# A nanobody against a DUF3060 protein, change by change

The target is a DUF3060 domain-containing protein from Pseudorhodoplanes sp., possibly just one domain of it. The binder, a nanobody, addresses a site made of strands and loops.

Target sequence: MARSASLLLAALALAACGDNPDRTYSGVPGATHDCDQERKVAINGSGGTFTFSGTCERVSLNGASNTLTIEATKALDVKGDVNTVRIGAVDAISVSGSQNNVTYRTGLPGEQPKSASARGDRNGILQAK

Starting nanobody: QVQLQESGGGLVQAGGSLRLSCAASGTTSNIHLMGWYRQAPGKERELVAGIIKGGYTNYADSVKGRFTISRDNAKNTVYLQMNSLKPEDTAVYYCAVLRLYLDLDIPPTQYWGQGTQVTVSS

Structure prediction before any mutation:
């Protein structure tokens, strides 16, 4: 029946929309990134150290053992293991995987993010004072 | 140090409009969040609207659809356009600026304006 094929195509299209990064870092040890220039950033790799200045729209981290310092981002997505992320201001946090640690100081623009969720094992999302 | 200069308050009839302005000067390169709070007599100060450098905004539910926040990053100035004003909007309105540091061991610093009175008569 044609309905099943149409639903699959619509689902794939929705999954692709809105996720195209302005910059992708793959297999690199680190960088200092200016989010005021490139606001949607993906990191696909492991063992990196990244510093993000300005205000990002989205930082997507896919990998292991990365260390991120982010001045501000609307959204943070972490998929992987043993990542450490420190954020000044953030509105949405999504973590999946194991032993990821995310700390933030304040929400964006409120005092708390609108959402913060973690799935998997031994992940932490904490507000630093 | 950040210095804030507010303008635009006053007395207006219900249904009217006002536009608040707040210019930030001094060390402005790290100003991340600019916004407006208000405090009515006998009530706690509340966030009215906030805007970040990238243009993302947040509004109190009570003002959505009536108030619009905007910012001129070149001038480090935030505006609050207040339309369809109601007597319950009467309050002292405070400009606020949050300064973030890339060194996250340094706590964020919030700066406040002196406040401007908005009075909406019925």
């Amino acid at each position: 029946m044609a309905r099943s094929a149409s639903l699959l195509l619509a689902a794939l299209a929705l999954a692709a929309c809105g996720d195209n990064p302005d910059r992708t870092y793959s297999g690199v040890p680190g960088a200092t990134h200016d989010c005021d220039q490139e606001r949607k950033v993906a990191i696909n790799g492991s063992g990196g150290t990244f510093t993000f200045s300005g205000t990002c729209e989205r930082v997507s981290l896919n990998g292991a053992s990365n260390t991120l310092t982010i001045e501000a981002t609307k959204a943070l997505d972490v998929k992987g293991d043993v990542n450490t992320v420190r954020i000044g201001a953030v509105d949405a946090i999504s973590v999946s995987g194991s032993q990821n640690n995310v700390t933030y100081r304040t929400g964006l623009p409120g005092e708390q993010p609108k959402s913060a969720s973690a799935r998997g094992d031994r992940n932490g999302i904490l507000q630093a004072k | 140090q950040v210095q804030l200069q507010e303008s635009g308050g006053g007395l207006v009839q219900a249904g009217g409009s006002l536009r608040l302005s707040c210019a930030a000067s001094g060390t402005t390169s790290n100003i991340h969040l600019m916004g407006w709070y208000r405090q009515a007599p006998g009530k706690e100060r509340e966030l009215v609207a906030g805007i970040i450098k990238g243009g993302y905004t947040n509004y109190a539910d009570s003002v959505k659809g009536r108030f619009t926040i905007s910012r001129d990053n070149a001038k480090n100035t935030v505006y609050l356009q207040m339309n369809s004003l109601k007597p319950e909007d009467t309050a002292v309105y405070y400009c606020a600026v949050l300064r973030l540091y890339l060194d996250l061991d340094i706590p964020p610093t919030q700066y406040w304006g002196q406040g401007t009175q908005v009075t909406v008569s019925s």

At the start, the binder's CDR3 loop lies against target strand residues including Thr51, Ser53 and Arg86, while CDR1 and CDR2 reach the target's Pro109. Numbering is sequential along each chain rather than by an antibody scheme.

All structures and outcomes here are a model's in silico predictions, not measurements. Each variant is built on and compared with the incumbent, the best design up to that point.

## Leu104 to Pro

What happens when the binder's Leu104, in CDR3, becomes proline?

The variant ranks worse and is set aside. Leucine rests against the target's Thr69, Arg86 and Ile87, with a backbone hydrogen bond to Arg105. The proline variant yields no reliable pose, so its contacts are unknown. Proline restricts the backbone and lacks an amide hydrogen, either of which might disturb this fit.

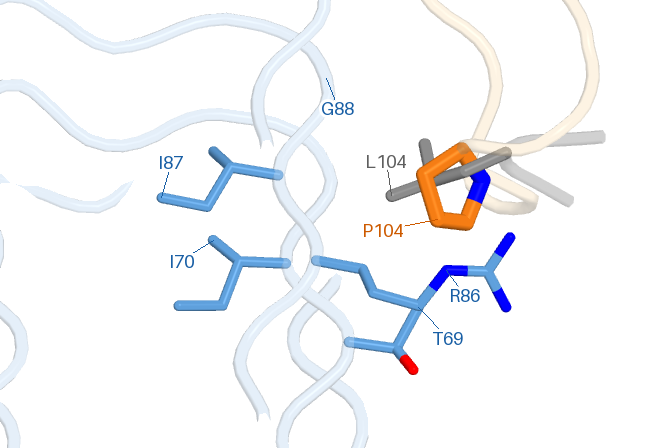
Leu104 to Pro near target Thr69, Arg86 and Ile87, with the old side chain gray, the new one orange and target residues blue. Only one of the repeated predictions is pictured each time, with dashes for its possible hydrogen bonds; some don't hold up in repeat predictions, and the text doesn't count them.

## Lys53 to Arg

How does changing the binder's Lys53, in CDR2, to arginine fare?

It is predicted to be neutral, so lysine stays. Both residues form a salt bridge with the target's Asp36, though only lysine also packs against it. Either positive group seems to serve.

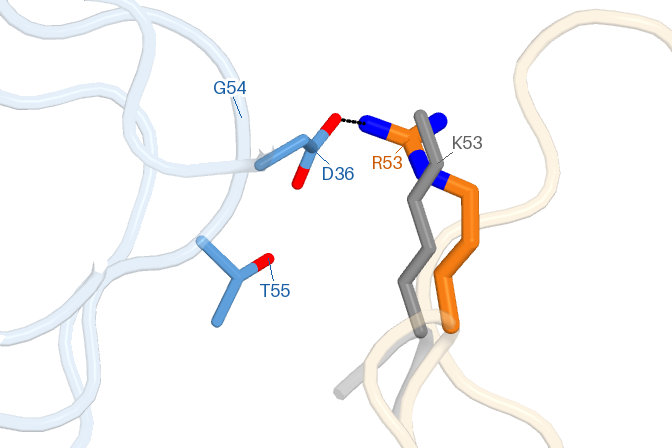
Lys53 to Arg, with target Asp36, Gly54 and Thr55.

## Leu33 to Arg

What does arginine do in place of the binder's Leu33, in CDR1?

The modelled interaction gets much stronger, and this variant becomes the incumbent. Leucine only leans on the target's Pro109. Arginine keeps that contact and hydrogen bonds to Thr106 and the backbone of Pro109 and Gly110. Its long side chain, tipped with hydrogen bond donors, plausibly suits the loop's exposed oxygens.

Elsewhere, the binder's framework Tyr37 gains a hydrogen bond to target Glu111, Ile52 meets target Pro109, and Leu104 adds a backbone bond to target Arg86. The binder's Lys53 loses its salt bridge, which appears dispensable.

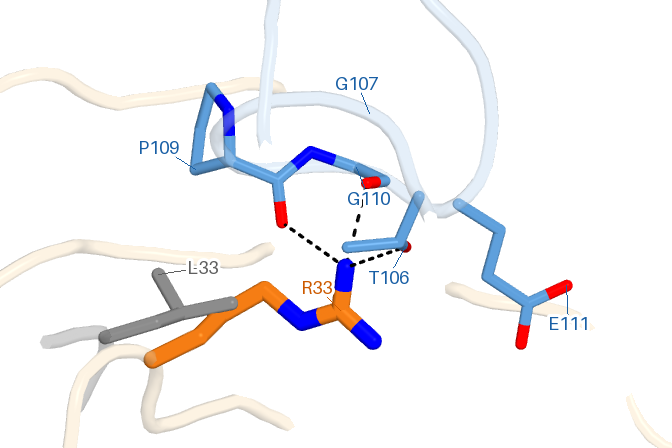
Leu33 to Arg, with target Thr106, Pro109, Gly110 and Glu111.

## Leu98 to Thr

What follows from changing the binder's Leu98, in CDR3, to threonine?

This variant underperforms in silico and is dropped. Leucine only grazes the target's Thr106, and threonine makes no consistent target contact. So small a difference hardly explains the result; leucine may help support the binder's own loop.

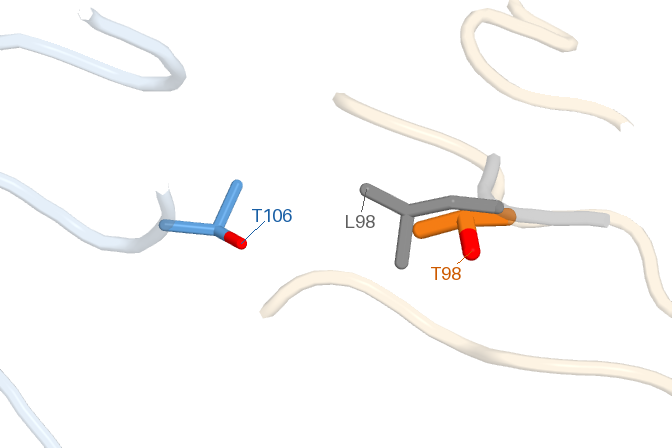
Leu98 to Thr, with target Thr106.

## Leu104 to Tyr

How does tyrosine compare with the binder's Leu104?

The two rank about equally, and leucine is kept. Tyrosine retains packing on the target's Arg86 and Ile87 and the backbone bond to Arg105, but gives up Thr69, Gly88 and the backbone bond to Arg86. It adds packing on target Arg105, while the binder's Tyr56 picks up contacts with target Asp91 and Pro109. Gains and losses may cancel.

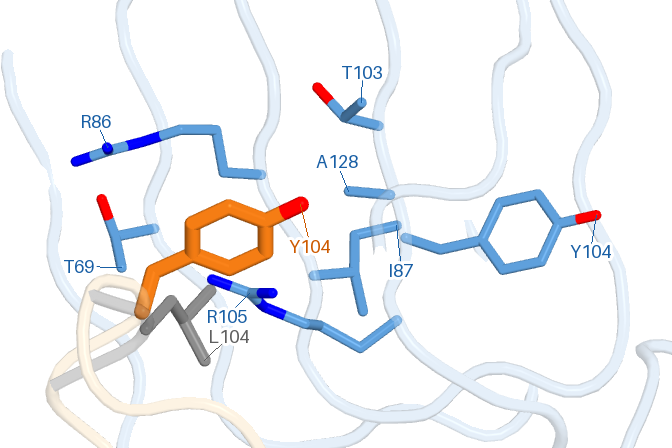
Leu104 to Tyr, with target Thr69, Arg86, Ile87 and Arg105.

## Leu104 to Ile

And if the binder's Leu104 becomes isoleucine?

The result is a poorer predicted binder, so leucine remains. Isoleucine keeps and loses the same target contacts as tyrosine, but without the compensating gains, and the binder's Leu100 leaves target Glu71. Branching next to the backbone may fit less well here, so hydrophobicity alone seems insufficient.

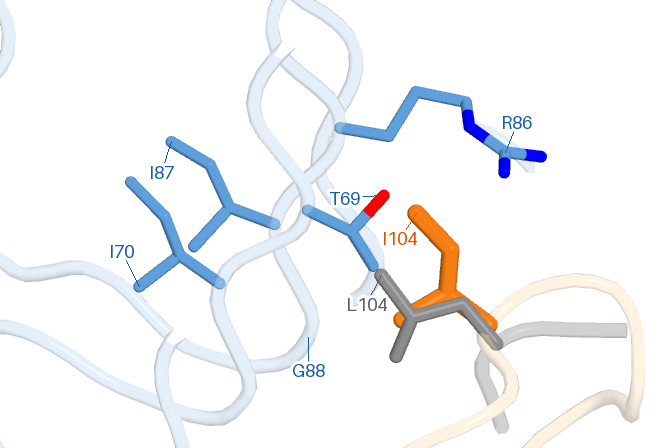
Leu104 to Ile, with target Thr69, Arg86, Ile87 and Gly88.

## Arg33 to Lys

What is the effect of changing the binder's Arg33 to lysine?

The modelled interaction weakens, and arginine stays. Lysine keeps the contacts with the target's Thr106, Pro109 and Gly110, and even bonds to the backbone of Gly107, so the contacts do not account for the drop. Arginine's broad, flat guanidinium group may offer better bonding geometry.

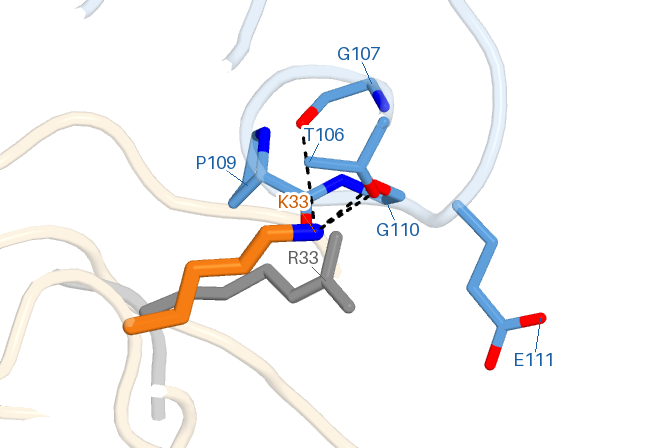
Arg33 to Lys, with target Thr106, Gly107, Pro109 and Gly110.

## Gly50 to Pro

What happens when the binder's Gly50, in CDR2, becomes proline?

The variant ranks far better and takes over as incumbent, carrying Arg33 with it. Glycine scarcely reaches the target's Pro109, whereas proline sits against Pro109 and Gly110. Its compact ring probably fills a gap and may also stiffen the binder.

The binder's His32 now packs on target Ala89, and Tyr56 gains packing on target Leu108 and a hydrogen bond to Asp91. The binder's Arg33 and Leu100 give up packing on target Pro109 and Glu71, respectively.

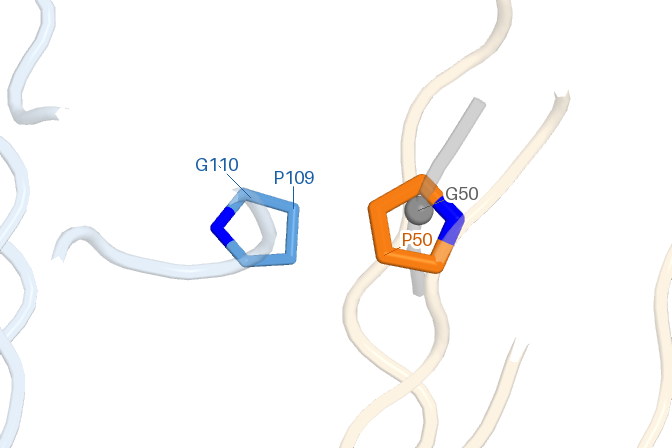
Gly50 to Pro, with target Pro109 and Gly110.

## Leu102 to His

How does histidine fare in place of the binder's Leu102, in CDR3?

It is predicted to be strongly deleterious and is not kept. Leucine spans the target's Thr51, Ser53 and Glu71, while histidine holds only Ser53. The binder's Pro50 also loses target Gly110. Although these target residues are polar, their carbon atoms offer a surface that leucine apparently covers better than a polar ring does.

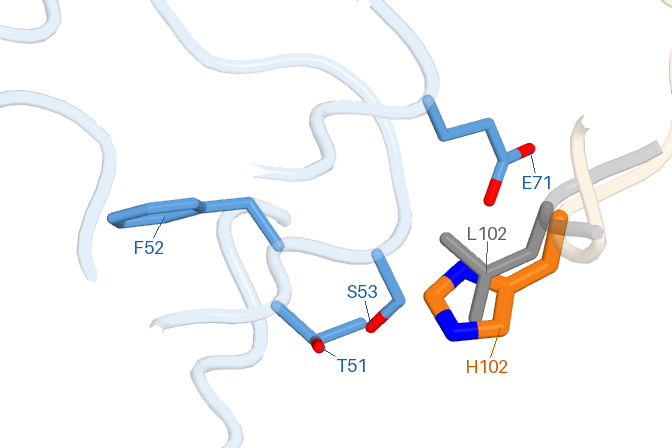
Leu102 to His, with target Thr51, Ser53 and Glu71.

## Asp105 to Trp

What comes of changing the binder's Asp105, in CDR3, to tryptophan?

The variant ranks worse, leaving aspartate in place. Aspartate forms a salt bridge with the target's Arg86; tryptophan cannot, and merely brushes target Arg105. Beside these arginines, negative charge seems more useful than aromatic bulk.

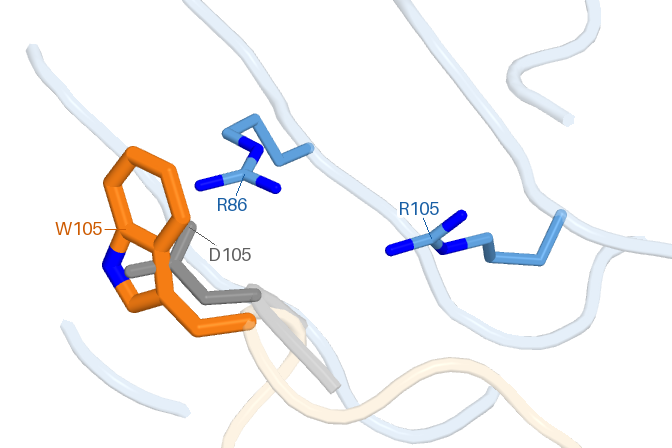
Asp105 to Trp, with target Arg86 and Arg105.

## Leu100 to Phe

What does phenylalanine do in place of the binder's Leu100, in CDR3?

It makes a much poorer predicted binder and is discarded. Leucine contacts the target's Gly88, and phenylalanine adds Ala89. However, the binder's Leu102 loses target Ser53, and Leu104 loses its backbone bond to target Arg86. The larger ring may gain its local contact by displacing the rest of CDR3.

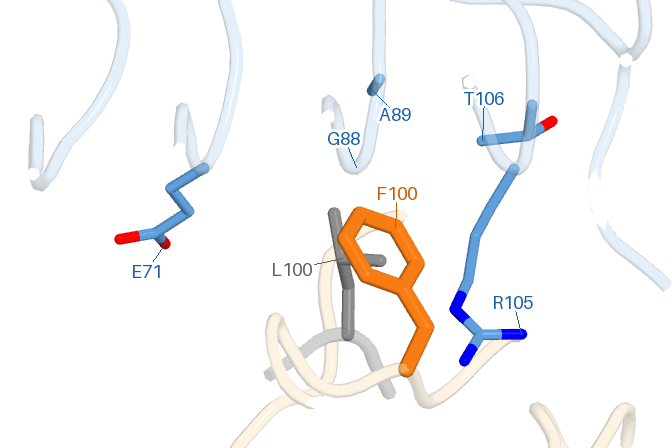
Leu100 to Phe, with target Glu71, Gly88 and Ala89.

## Pro50 to Phe

How does the design respond when the binder's Pro50 becomes phenylalanine?

The modelled interaction gets much weaker, so proline stays. Phenylalanine reaches the target's Pro109 but not Gly110. The binder's Arg33 and Tyr37 lose their hydrogen bonds to target Thr106 and Glu111, and His32 leaves target Ala89. Renewed packing by the binder's Arg33 and Leu100 does not compensate. A space that glycine underfills may be too tight for phenylalanine.

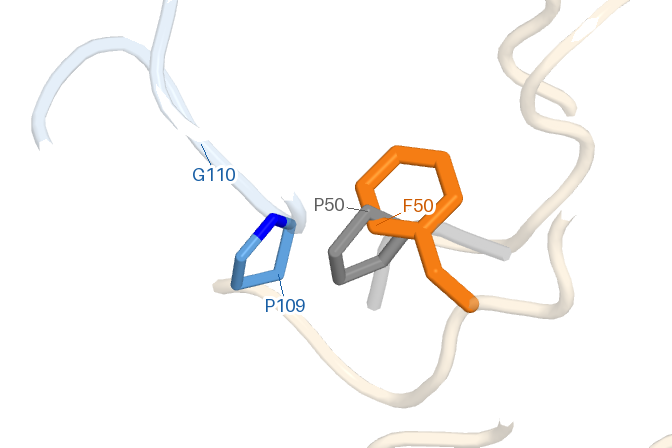
Pro50 to Phe, with target Pro109 and Gly110.

## Leu102 to Tyr

Where does changing the binder's Leu102 to tyrosine lead?

The variant underperforms the incumbent in silico and is set aside. Tyrosine still covers the target's Thr51 and Ser53 but misses Glu71. It keeps more of leucine's footprint than histidine does, which may explain its smaller penalty.

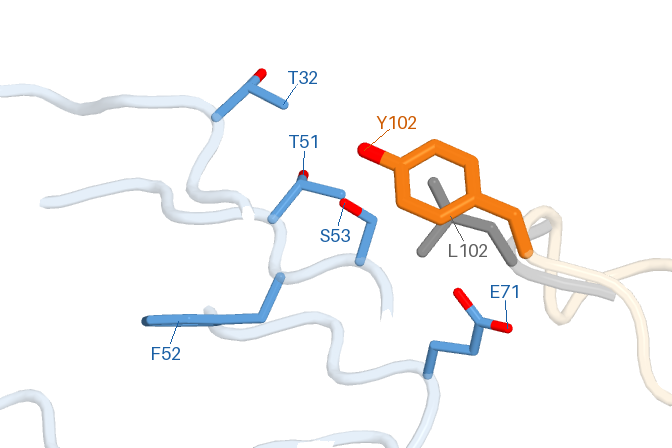
Leu102 to Tyr, with target Thr51, Ser53 and Glu71.

## His32 to Pro

What happens if the binder's His32, in CDR1, becomes proline?

This variant ranks far worse, and histidine is retained. Histidine rests on the target's Ala89, while proline only skims Thr55 and Ala72. The binder's Arg33 loses its bond to target Thr106, and Pro50 and Tyr56 lose target Gly110 and Leu108, respectively.

Gains elsewhere, including the binder's Asn30 meeting target Glu71 and the return of the Lys53 salt bridge, fall short. Proline may reshape CDR1 and misplace the neighboring arginine.

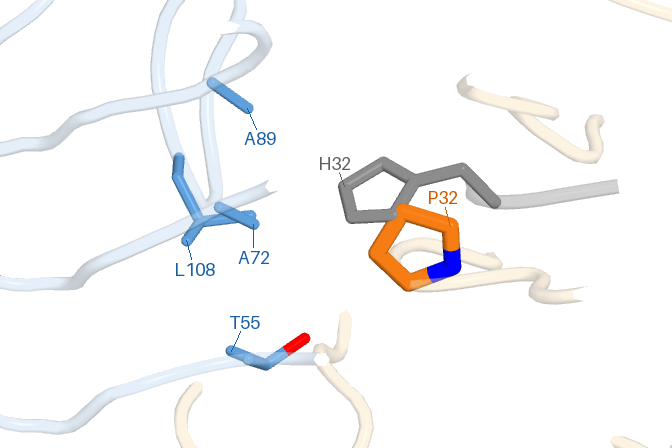
His32 to Pro, with target Thr55, Ala72, Ala89 and Leu108.

## Arg33 to Phe

How does phenylalanine compare with the binder's Arg33?

The change is predicted to be highly deleterious, so arginine remains. Hydrogen bonds to the target's Thr106 and the backbone of Gly107, Pro109 and Gly110 give way to packing on Pro109 alone. The binder's Tyr37 loses target Glu111, and His32 shifts from target Ala89 to Gly54 and Glu71. Like leucine, phenylalanine has no side-chain donors for this loop, a likely reason both trail arginine.

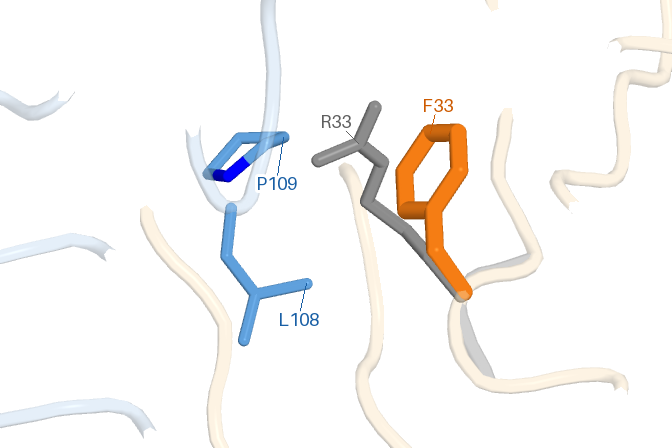
Arg33 to Phe, with target Leu108 and Pro109 and the old binder laid onto the new pose.

## Leu102 to Gly

What results from changing the binder's Leu102 to glycine?

The variant is a far poorer predicted binder and is dropped. The model cannot place it with confidence, so no new contacts can be described. Glycine removes the side chain covering the target's Thr51, Ser53 and Glu71, and may also loosen CDR3.

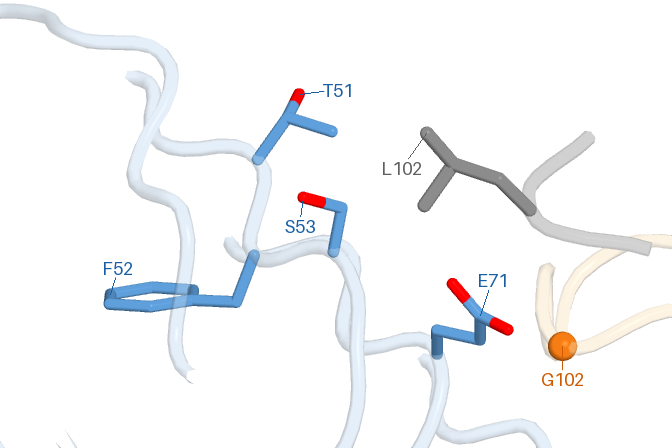
Leu102 to Gly, with target Thr51, Ser53 and Glu71 and the variant laid onto the earlier design's pose.

## Ile106 to Val

What is the effect of changing the binder's Ile106, in CDR3, to valine?

The ranking is essentially unchanged, and isoleucine stays. Both side chains make only glancing contact with the target's Arg105, so trimming a carbon probably removes little from the interface.

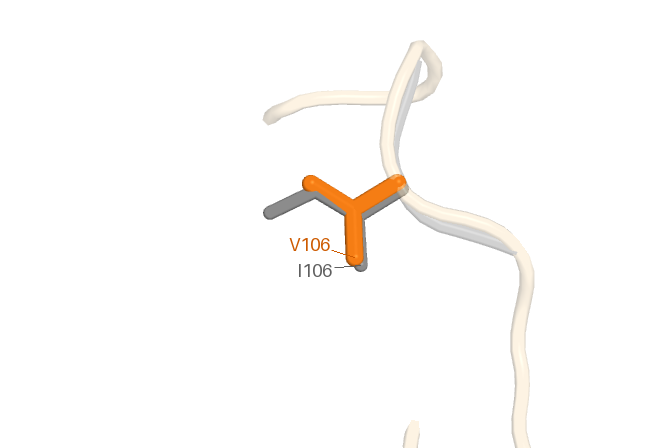
Ile106 to Val, with no target residue close enough to be drawn.

## The resulting design

The best design overall carries Leu33 to Arg and Gly50 to Pro. It ranks far better than the starting nanobody, and its interface is predicted with confidence.

Final nanobody: QVQLQESGGGLVQAGGSLRLSCAASGTTSNIHRMGWYRQAPGKERELVAPIIKGGYTNYADSVKGRFTISRDNAKNTVYLQMNSLKPEDTAVYYCAVLRLYLDLDIPPTQYWGQGTQVTVSS

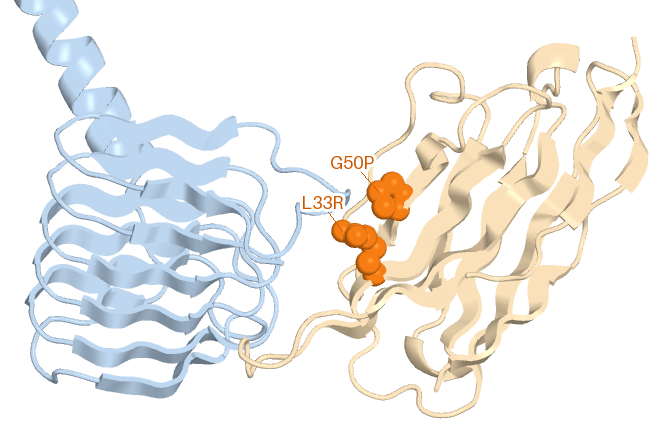
The whole final complex, with the target pale blue, the binder pale orange and the side chains that differ from the start as orange spheres.

## What this target wants from a binder

At the target loop from Thr106 to Glu111, the predictions favor hydrogen bond donors alongside compact packing. Binder position 33 does best with arginine, ahead of lysine, leucine and phenylalanine, and position 50 with proline. The binder's Tyr37, Ile52, Tyr56 and Asn58 also contact this loop, though none is varied here.

Along the target's strands and adjoining turns, the predictions favor leucine at binder positions 100, 102 and 104, with tyrosine a comparable option at 104. They also favor the binder's acidic Asp105 opposite target Arg86, and keeping its His32 and Leu98. Conservative changes at binder positions 53 and 106 make little predicted difference.

The changes to avoid in the binder, by these predictions, are phenylalanine at 33, 50 or 100, proline at 32 or 104, isoleucine at 104, and rings or glycine at 102. An added contact is favored only when the surrounding interface holds up with it.